# Recognition of a DUF1540 domain by a nanobody

The target was a cysteine-rich Clostridium sequence from a protein containing the DUF1540 domain, and the binder was a nanobody. All structures and binding effects described here were predicted by computation, and experiments might show otherwise.

Target sequence: MPQLSCCVDSCTHNKENCCCKNTIKVGGKKAEKPSSTCCESFHEQDGSFTNSIETPNAALDVKCDATNCIHNCNCSCAADSIDVSGVSACSCDQTQCSSFQER

Starting nanobody: QVQLQESGGGLVQAGGSLRLSCAASGTTYPINRMGWYRQAPGKEREFVATINIDGYTEYADSVKGRFTISRDNAKNTVYLQMNSLKPEDTAVYYCAVVVLGYRPYKYWGQGTQVTVSS

This is the structural model for those sequences.
């Protein structure tokens, strides 16, 4: 289970640059570069909902459709750590796994 | 714990340049993400730039093309080259780093003042 650093502070699951979910899904079938991936588990904060009761996870289960990534093992991420980017994203399309490396 | 030492702030004329530096010490874990934030008087702290361990960068729209973030992984140091400075860039600039250790943790510097006079 990789450790996750996530700078997407517009996501309701983001707390202290970590993710409060136990499992996320990274999309990007046939991705050839990091910008062709996305965090499909992204959910935008609406300002009236706070993440004060969730706790961040040090490591989590990462499902990943980007089978062209060197870290992908049977649609799961086998990296020691990964990084998700997209500061101020409004949709999952504005997020990416910046740890993606094409085979 | 992790200690952040910032330098390079000061007073500069509009159109000038400054280079901020922030050295991180006190950890044996890799620093996964480093970045710069700023806070002007009476405003909320805002994002300026970030760089991850692999060198991917992101910038706030207000600084794109004028500011450049870089890092030296051997020294655990992040830099912010600020060119074409405007009075609107006047703020306290904070360094921030994320270390993934036993659990992910974000550390903040104490800030360095940048003042751009017209």
């Amino acid at each position: 289970m990789p450790q996750l650093s996530c700078c997407v502070d517009s996501c309701t699951h983001n707390k202290e640059n970590c993710c409060c979910k136990n499992t996320i899904k990274v999309g990007g079938k046939k991705a050839e570069k990091p910008s062709s991936t996305c965090c499909e588990s992204f959910h935008e904060q609406d300002g009236s909902f706070t993440n004060s009761i969730e706790t961040p996870n040090a490591a989590l289960d990462v499902k990943c459709d980007a089978t062209n990534c060197i870290h992908n093992c049977n649609c799961s991420c086998a990296a020691d750590s990964i990084d998700v980017s997209g500061v101020s994203a409004c949709s999952c399309d504005q997020t990416q796994c910046s740890s993606f490396q094409e085979r | 714990q992790v200690q952040l030492q910032e330098s390079g702030g000061g007073l500069v004329q509009a159109g000038g340049s400054l280079r901020l530096s922030c050295a991180a010490s006190g950890t044996t874990y890799p620093i996964n993400r480093m970045g710069w934030y700023r806070q002007a008087p009476g405003k909320e702290r805002e994002f300026v730039a970030t760089i991850n361990i692999d060198g991917y960068t992101e910038y706030a729209d207000s600084v794109k093309g004028r500011f450049t973030i870089s890092r030296d992984n051997a020294k655990n140091t992040v830099y912010l080259q600020m060119n074409s400075l405007k009075p609107e860039d006047t703020a306290v600039y904070y360094c921030a780093v994320v270390v993934l250790g036993y659990r992910p943790y974000k550390y903040w510097g104490q800030g360095t003042q940048v003042t751009v006079s017209s």

The site comprised the target strands Gln3–Cys6 and Ser81–Val84 and their neighboring loops. Numbering runs sequentially along each chain, without an antibody scheme.

At the start, Arg33 in the nanobody's first binding loop, CDR1, formed a salt bridge with target Asp83. CDR2 met the target's Ser85–Val87 loop, while CDR3 reached target Gln3, Asn17 and Ala58. Each candidate was made by substitution in the best nanobody so far, the incumbent.

## Valine in place of Tyr56, threonine in place of Glu58

This candidate was predicted to bind far more loosely than the incumbent and could not be placed reliably. In CDR2, Tyr56 had rested on target Ser98, and Glu58 had hydrogen-bonded to the backbone of target Gly86 and Val87. The shorter, branched replacements plausibly fell short of these partners.

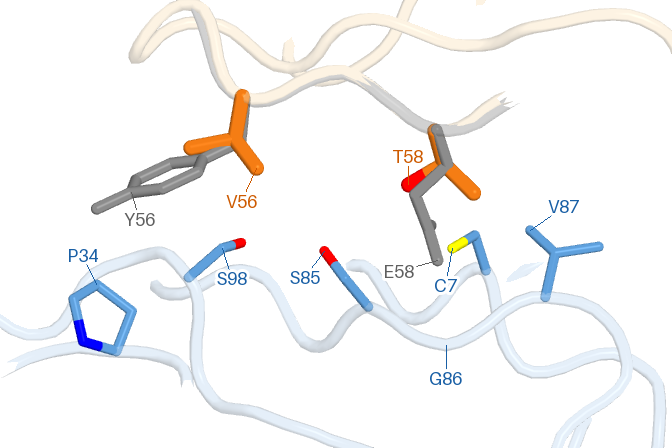
Valine and threonine in place of Tyr56 and Glu58, overlaid on the earlier pose near target Gly86, Val87 and Ser98, with old side chains gray, new ones orange and target residues blue. The close-ups each come from a single predicted structure, whose polar contacts are dashed; the discussion ignores those that don't recur across predictions.

## Tyrosine in place of Glu58, phenylalanine in place of Tyr102

This form performed worse than the incumbent in the calculations, with no dependable binding geometry. Tyrosine removed a carboxylate well suited to the backbone amides of target Gly86 and Val87. That seemed the likelier cause, since Tyr102 in CDR3 had only grazed the target.

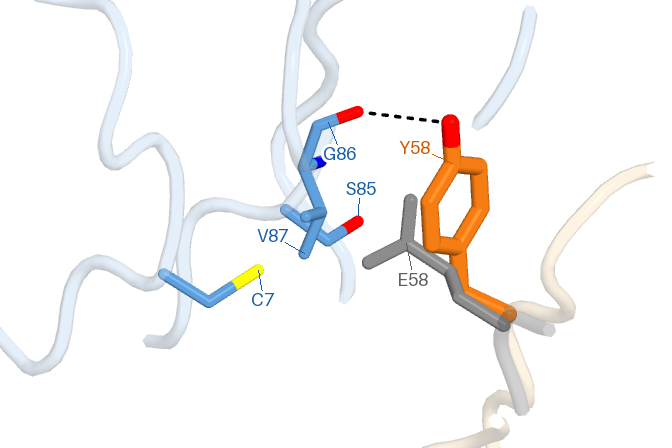
Tyrosine in place of Glu58, beside target Ser85, Gly86 and Val87.

## Phenylalanine in place of both Arg33 and Leu100

The phenylalanines pushed predicted binding downward and left the complex uncertain. Phe33 could not reproduce the salt bridge to target Asp83, and Phe100 brought a rigid ring where leucine in CDR3 had fitted against target Gln3 and Ser5.

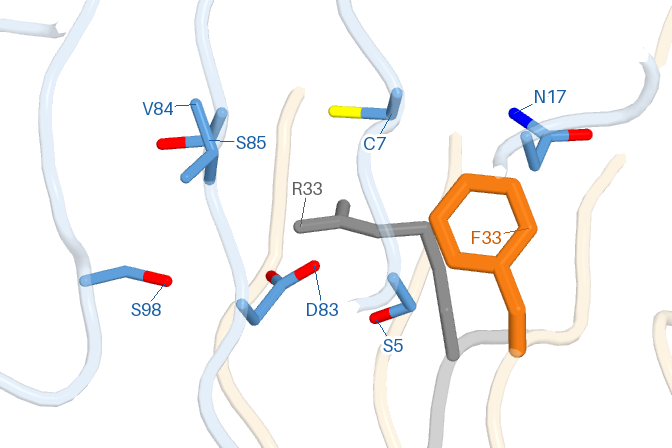
Phenylalanine in place of Arg33, near target Cys7 and Asp83.

## Histidine in place of Asn32, asparagine in place of Val98

Predicted binding improved greatly, and this candidate became the incumbent. In CDR3, Asn98 kept valine's contact with target Asn17 and added hydrogen bonds to target Ser5 and the Glu16 backbone. In CDR1, His32 gave up asparagine's bond to target Ser5 and made only glancing contact. The new amide therefore looked the likelier contributor, although it was not tested alone.

Elsewhere in CDR3, Arg103 gained a salt bridge and Tyr105 a backbone hydrogen bond, both to target Glu16, while Gly101 and Pro104 lost contacts.

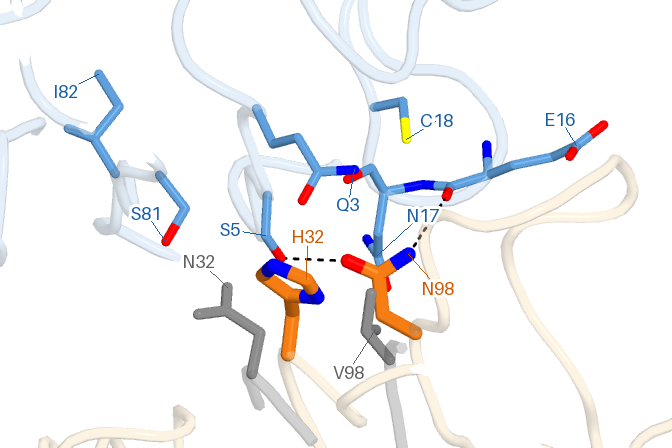
Histidine and asparagine in place of Asn32 and Val98, near target Ser5, Glu16 and Asn17.

## Threonine in place of Tyr56, valine in place of Tyr105

The computed verdict was strongly unfavorable, and no convincing complex emerged. Tyr56 had been touching target Ser85 and Ser98 and hydrogen-bonding to Gln96, while Tyr105 covered target Cys18, Pro56 and Ala58. Small side chains probably could not span these surfaces.

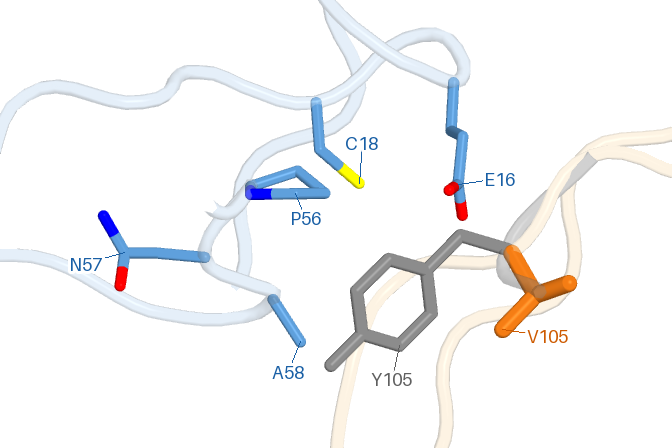
Valine in place of Tyr105, overlaid on the earlier pose near target Cys18, Pro56 and Ala58.

## Asparagine in place of Glu58, glutamine in place of Asn98

These substitutions hurt predicted binding badly, leaving the nanobody's position unresolved. Both preserved polarity but altered reach. The shorter, neutral Asn58 may have missed the target's Gly86–Val87 backbone, and the longer Gln98 may have fitted poorly between target Ser5 and Glu16.

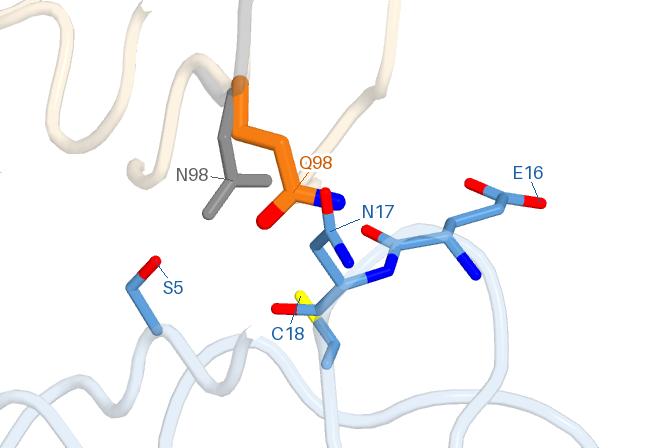
Glutamine in place of Asn98, overlaid on the earlier pose near target Ser5, Glu16 and Asn17.

## Isoleucine in place of Glu58, proline in place of Lys106

Binding was expected to be far looser than the incumbent's, and no trustworthy arrangement was found. Isoleucine's side chain could not hydrogen-bond to the target backbone. Proline removed the lysine that had bonded to target Asn17 and may also have distorted CDR3.

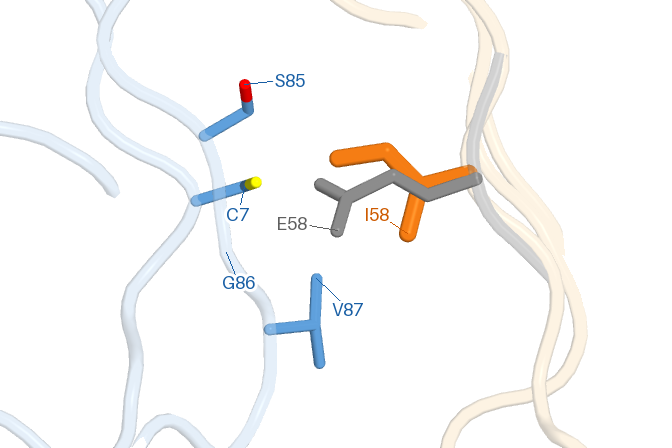
Isoleucine in place of Glu58, overlaid on the earlier pose beside target Gly86 and Val87.

## Histidine in place of Arg33, leucine in place of Lys106

This form outperformed the incumbent in the prediction and replaced it. His33 surrendered the salt bridge but lay against target Ser5, Cys6, Cys7 and Asp83, with a hydrogen bond to Ser5. A compact polar ring may have suited this spot better than a long cation. Leu106 retained contact with target Glu16 and Asn17 without lysine's hydrogen bond, and binder Leu100 gained contact with target Leu4. The contributions of the substitutions could not be separated.

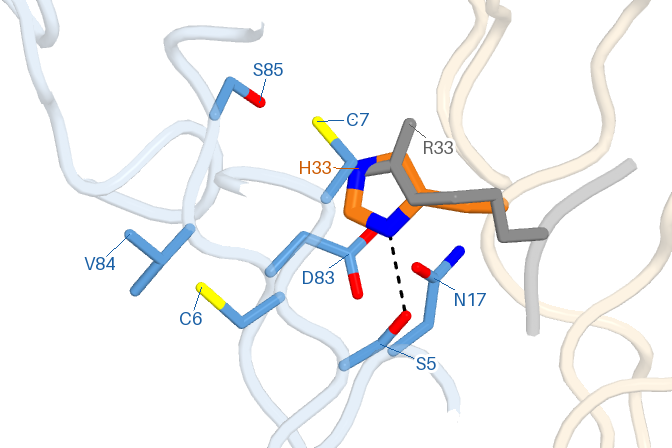
Histidine in place of Arg33, among target Ser5, Cys6, Cys7 and Asp83.

## Leucine in place of Thr50, histidine in place of Leu106

This pair moved predicted binding downward. Leu50 in CDR2 settled against target Cys7, which threonine had only brushed, and His106 hydrogen-bonded to target Asn17. Binder Glu58 lost its packing against target Ser85, but the contacts did not clearly explain the decline.

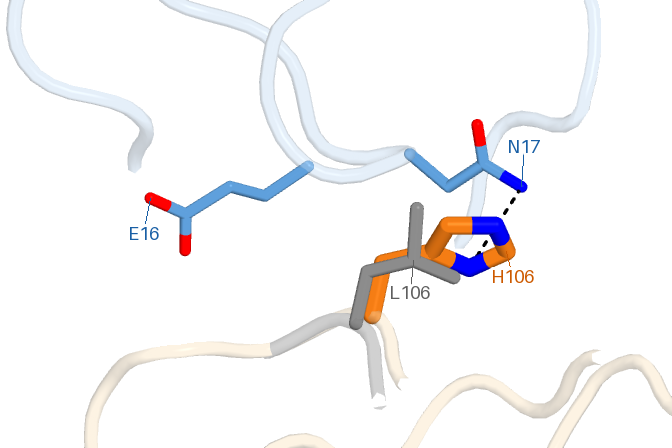
Histidine in place of Leu106, beside target Glu16 and Asn17.

## Isoleucine in place of Asn98, lysine in place of Leu106

Modeled binding deteriorated sharply, without a credible placement on the target. Lysine had been accommodated in earlier incumbents, so suspicion fell mainly on Ile98. Like the original valine, it lacked an amide for bonding to target Ser5 and the Glu16 backbone.

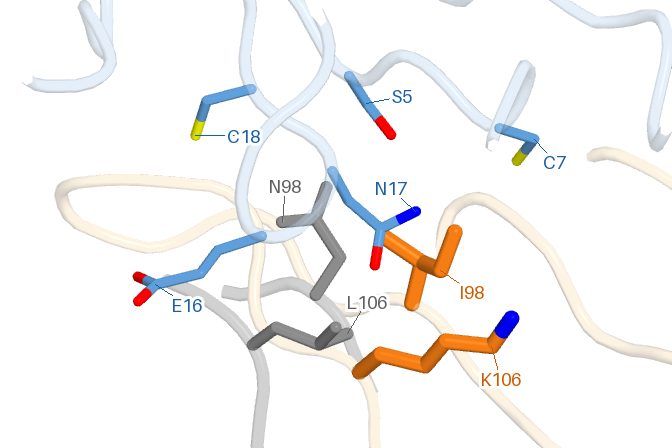
Isoleucine and lysine in place of Asn98 and Leu106, near target Ser5, Glu16 and Asn17.

## Phenylalanine in place of Tyr56, arginine in place of Tyr105

The prediction was strongly unfavorable. Phe56 preserved the ring's packing but lost the hydrogen bond to target Gln96. Arg105 abandoned target Cys18, Pro56 and Ala58 for a salt bridge with target Glu16, while binder Arg103 lost its own bridge to that residue. Aromatic packing was apparently sacrificed for a mere exchange of charge partners.

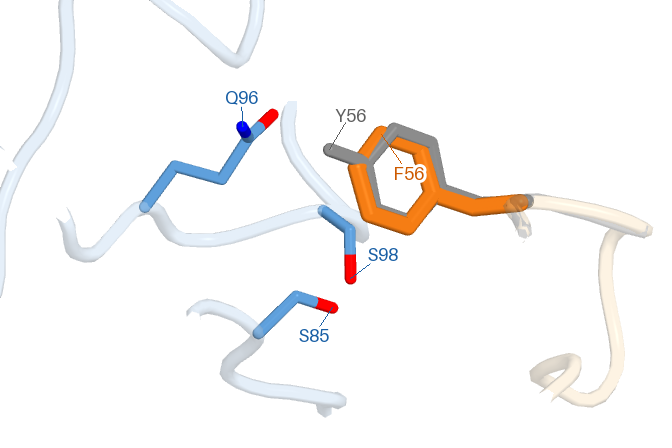
Phenylalanine in place of Tyr56, beside target Ser85, Gln96 and Ser98.

## Phenylalanine in place of Tyr56, glutamine in place of Glu58

These conservative substitutions hurt computed binding. Phe56 again lacked the bond to target Gln96. Gln58 still bonded to the backbone of target Val87 but no longer to Gly86, and it lost contact with target Ser85, suggesting that an amide only partly imitated the carboxylate.

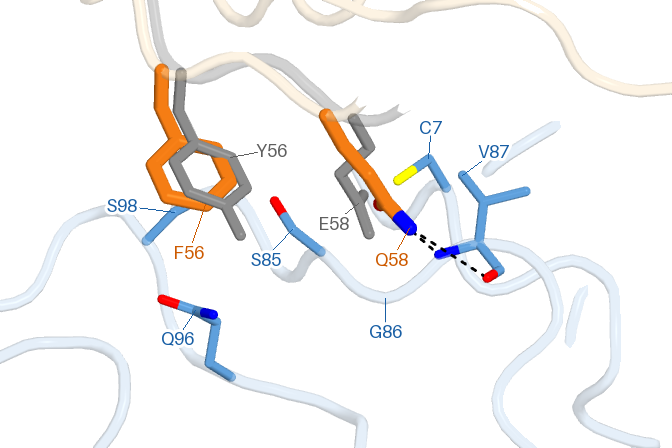
Phenylalanine and glutamine in place of Tyr56 and Glu58, near target Gly86, Val87 and Gln96.

## Aspartate in place of Asn52, tryptophan in place of Tyr56

This candidate was predicted to bind much more weakly than the incumbent. Asn52 in CDR2 had hydrogen-bonded to target Asp83. Aspartate put a negative charge beside that carboxylate, a likely repulsion despite a new bond to target Ser98. The bulkier Trp56 lost contact with target Ser85 and the hydrogen bond to Gln96.

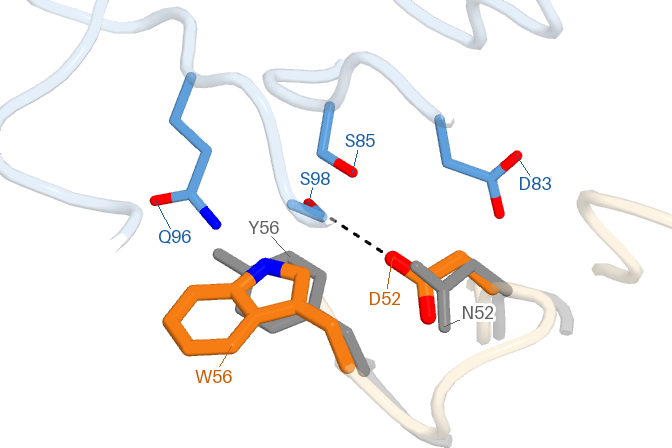
Aspartate and tryptophan in place of Asn52 and Tyr56, near target Asp83, Gln96 and Ser98.

## Tyrosine in place of Pro104

This form fared far worse than the incumbent in the model, and its orientation was uncertain. Pro104 had scarcely reached target Glu16, so lost contacts explained little. Proline may instead have held CDR3 in a useful shape.

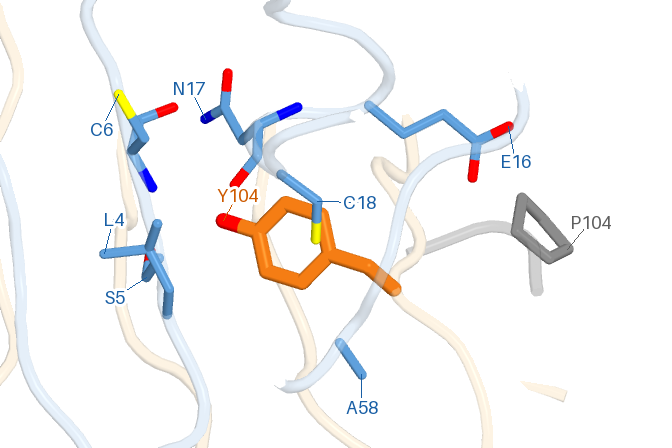
Tyrosine in place of Pro104, overlaid on the earlier pose near target Glu16, Cys18 and Ala58.

## Phenylalanine in place of Tyr56, lysine in place of Tyr105

The pair drove predicted binding steeply downward. Lys105 only skimmed the target, losing tyrosine's packing and the backbone hydrogen bond to target Glu16, and binder Arg103 lost its salt bridge. Phe56 kept its packing without the hydrogen bond, so the disruption around CDR3 seemed the larger problem.

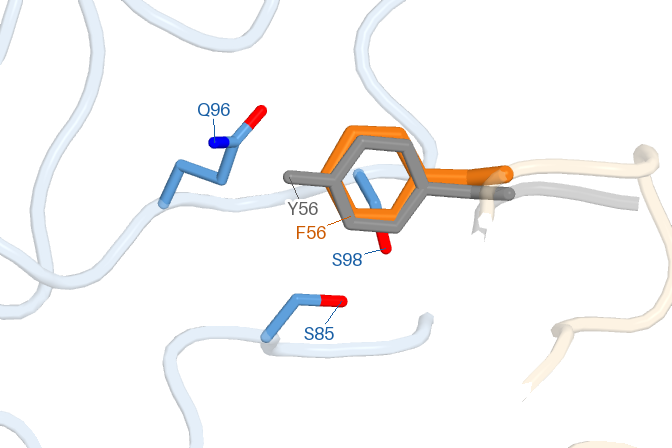
Phenylalanine in place of Tyr56, with target Ser85, Gln96 and Ser98.

## Arginine in place of His32

Predicted binding improved, and arginine was carried forward. By this stage His32 lay against target Ser5 and hydrogen-bonded to target Asp83. Arg32 kept the former contact and turned the latter into a salt bridge. The gain belonged to this substitution alone, and probably came from restoring the positive partner that Asp83 had lost with binder Arg33.

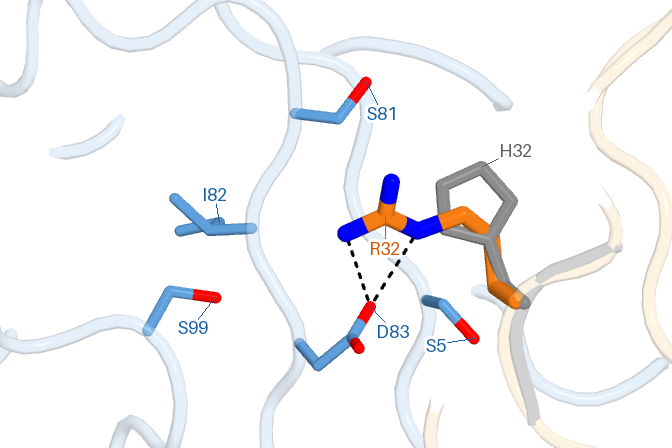
Arginine in place of His32, near target Ser5, Ser81 and Asp83.

## Leucine in place of His33, histidine in place of Leu100

The modeled verdict was heavily unfavorable. Leu33 still touched target Ser5, Cys6 and Cys7 but lost the hydrogen bond to Ser5 and contact with target Asp83. His100 formed hydrogen bonds to target Gln3 and Ser5 and the backbones of Leu4 and Ala58. These may not have repaid the losses at position 33 or the cost of removing water from a polar ring.

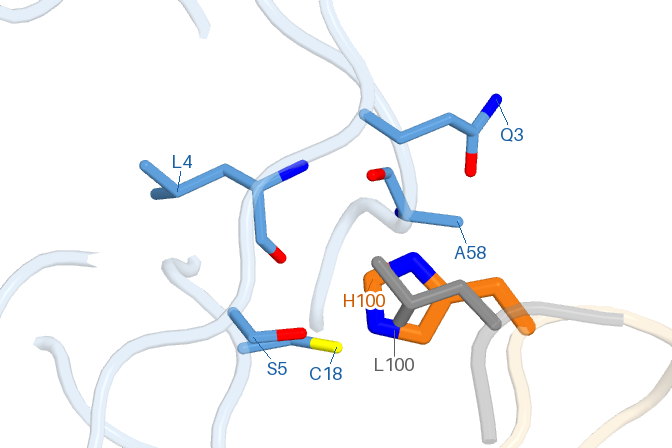
Histidine in place of Leu100, among target Gln3, Leu4, Ser5 and Ala58.

## Tryptophan in place of Tyr56, serine in place of Asn98

This combination severely hurt predicted binding and yielded no reliable complex. Serine was probably too short to link target Ser5 and Glu16 as asparagine had, while tryptophan may again have fitted poorly against target Ser85 and Gln96.

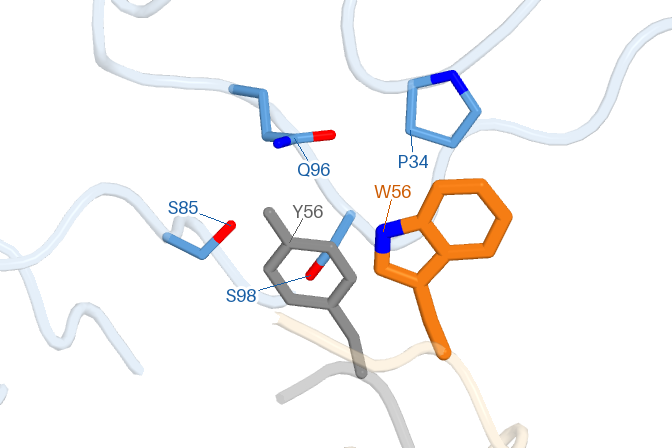
Tryptophan in place of Tyr56, near target Ser85, Gln96 and Ser98.

## Glycine in place of Pro104

Binding was computed to be far looser than the incumbent's. Glycine, like proline, hardly met the target, but neighboring Tyr105 lost its backbone bond to target Glu16 and its contact with Cys18, and binder Arg103 left target Pro56. New contacts elsewhere did not compensate. Together with the tyrosine result, this suggested that proline's constrained backbone positioned its neighbors.

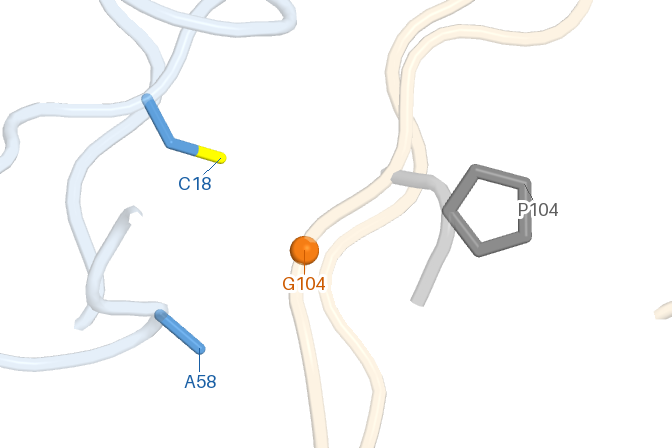
Glycine in place of Pro104, with the old binder overlaid on the new pose near target Cys18 and Ala58.

## The resulting nanobody

The best design carried arginine in place of Asn32, histidine in place of Arg33, asparagine in place of Val98 and leucine in place of Lys106. It was predicted to bind far better than the starting nanobody, with a confidently modeled interface.

Final sequence: QVQLQESGGGLVQAGGSLRLSCAASGTTYPIRHMGWYRQAPGKEREFVATINIDGYTEYADSVKGRFTISRDNAKNTVYLQMNSLKPEDTAVYYCAVNVLGYRPYLYWGQGTQVTVSS

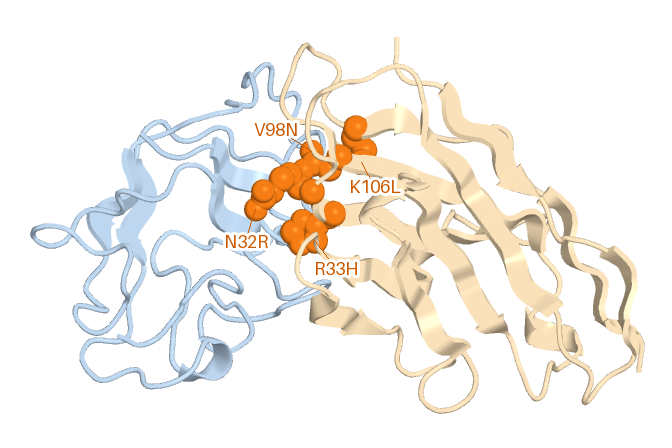
The final complex, with the target pale blue, the binder pale orange and side chains that differ from the start as orange spheres.

## What the target wanted from a binder

The predictions favored closely fitted polar groups around target Ser5 and Asp83: a positive arginine at binder position 32, a compact histidine at 33 and a neutral amide at 52. Binder Asn98 linked target Ser5 to the Glu16 backbone, and binder Glu58 engaged the target's Gly86–Val87 backbone. Every candidate replacing either lost ground, although always alongside another substitution.

For packing, the predictions preferred tyrosines at binder positions 56 and 105 and leucines at 100 and 106, with framework Phe47 remaining against target Val87. Pro104 appeared to support the CDR3 shape that presented Tyr105 and brought Arg103 to target Glu16.

The predictions disfavored added negative charge beside target Asp83, small or cationic replacements for binder Tyr105, changes of length or polarity at binder positions 58 and 98, and loss of the CDR3 proline. Extra hydrogen bonds alone were no assurance of better predicted binding.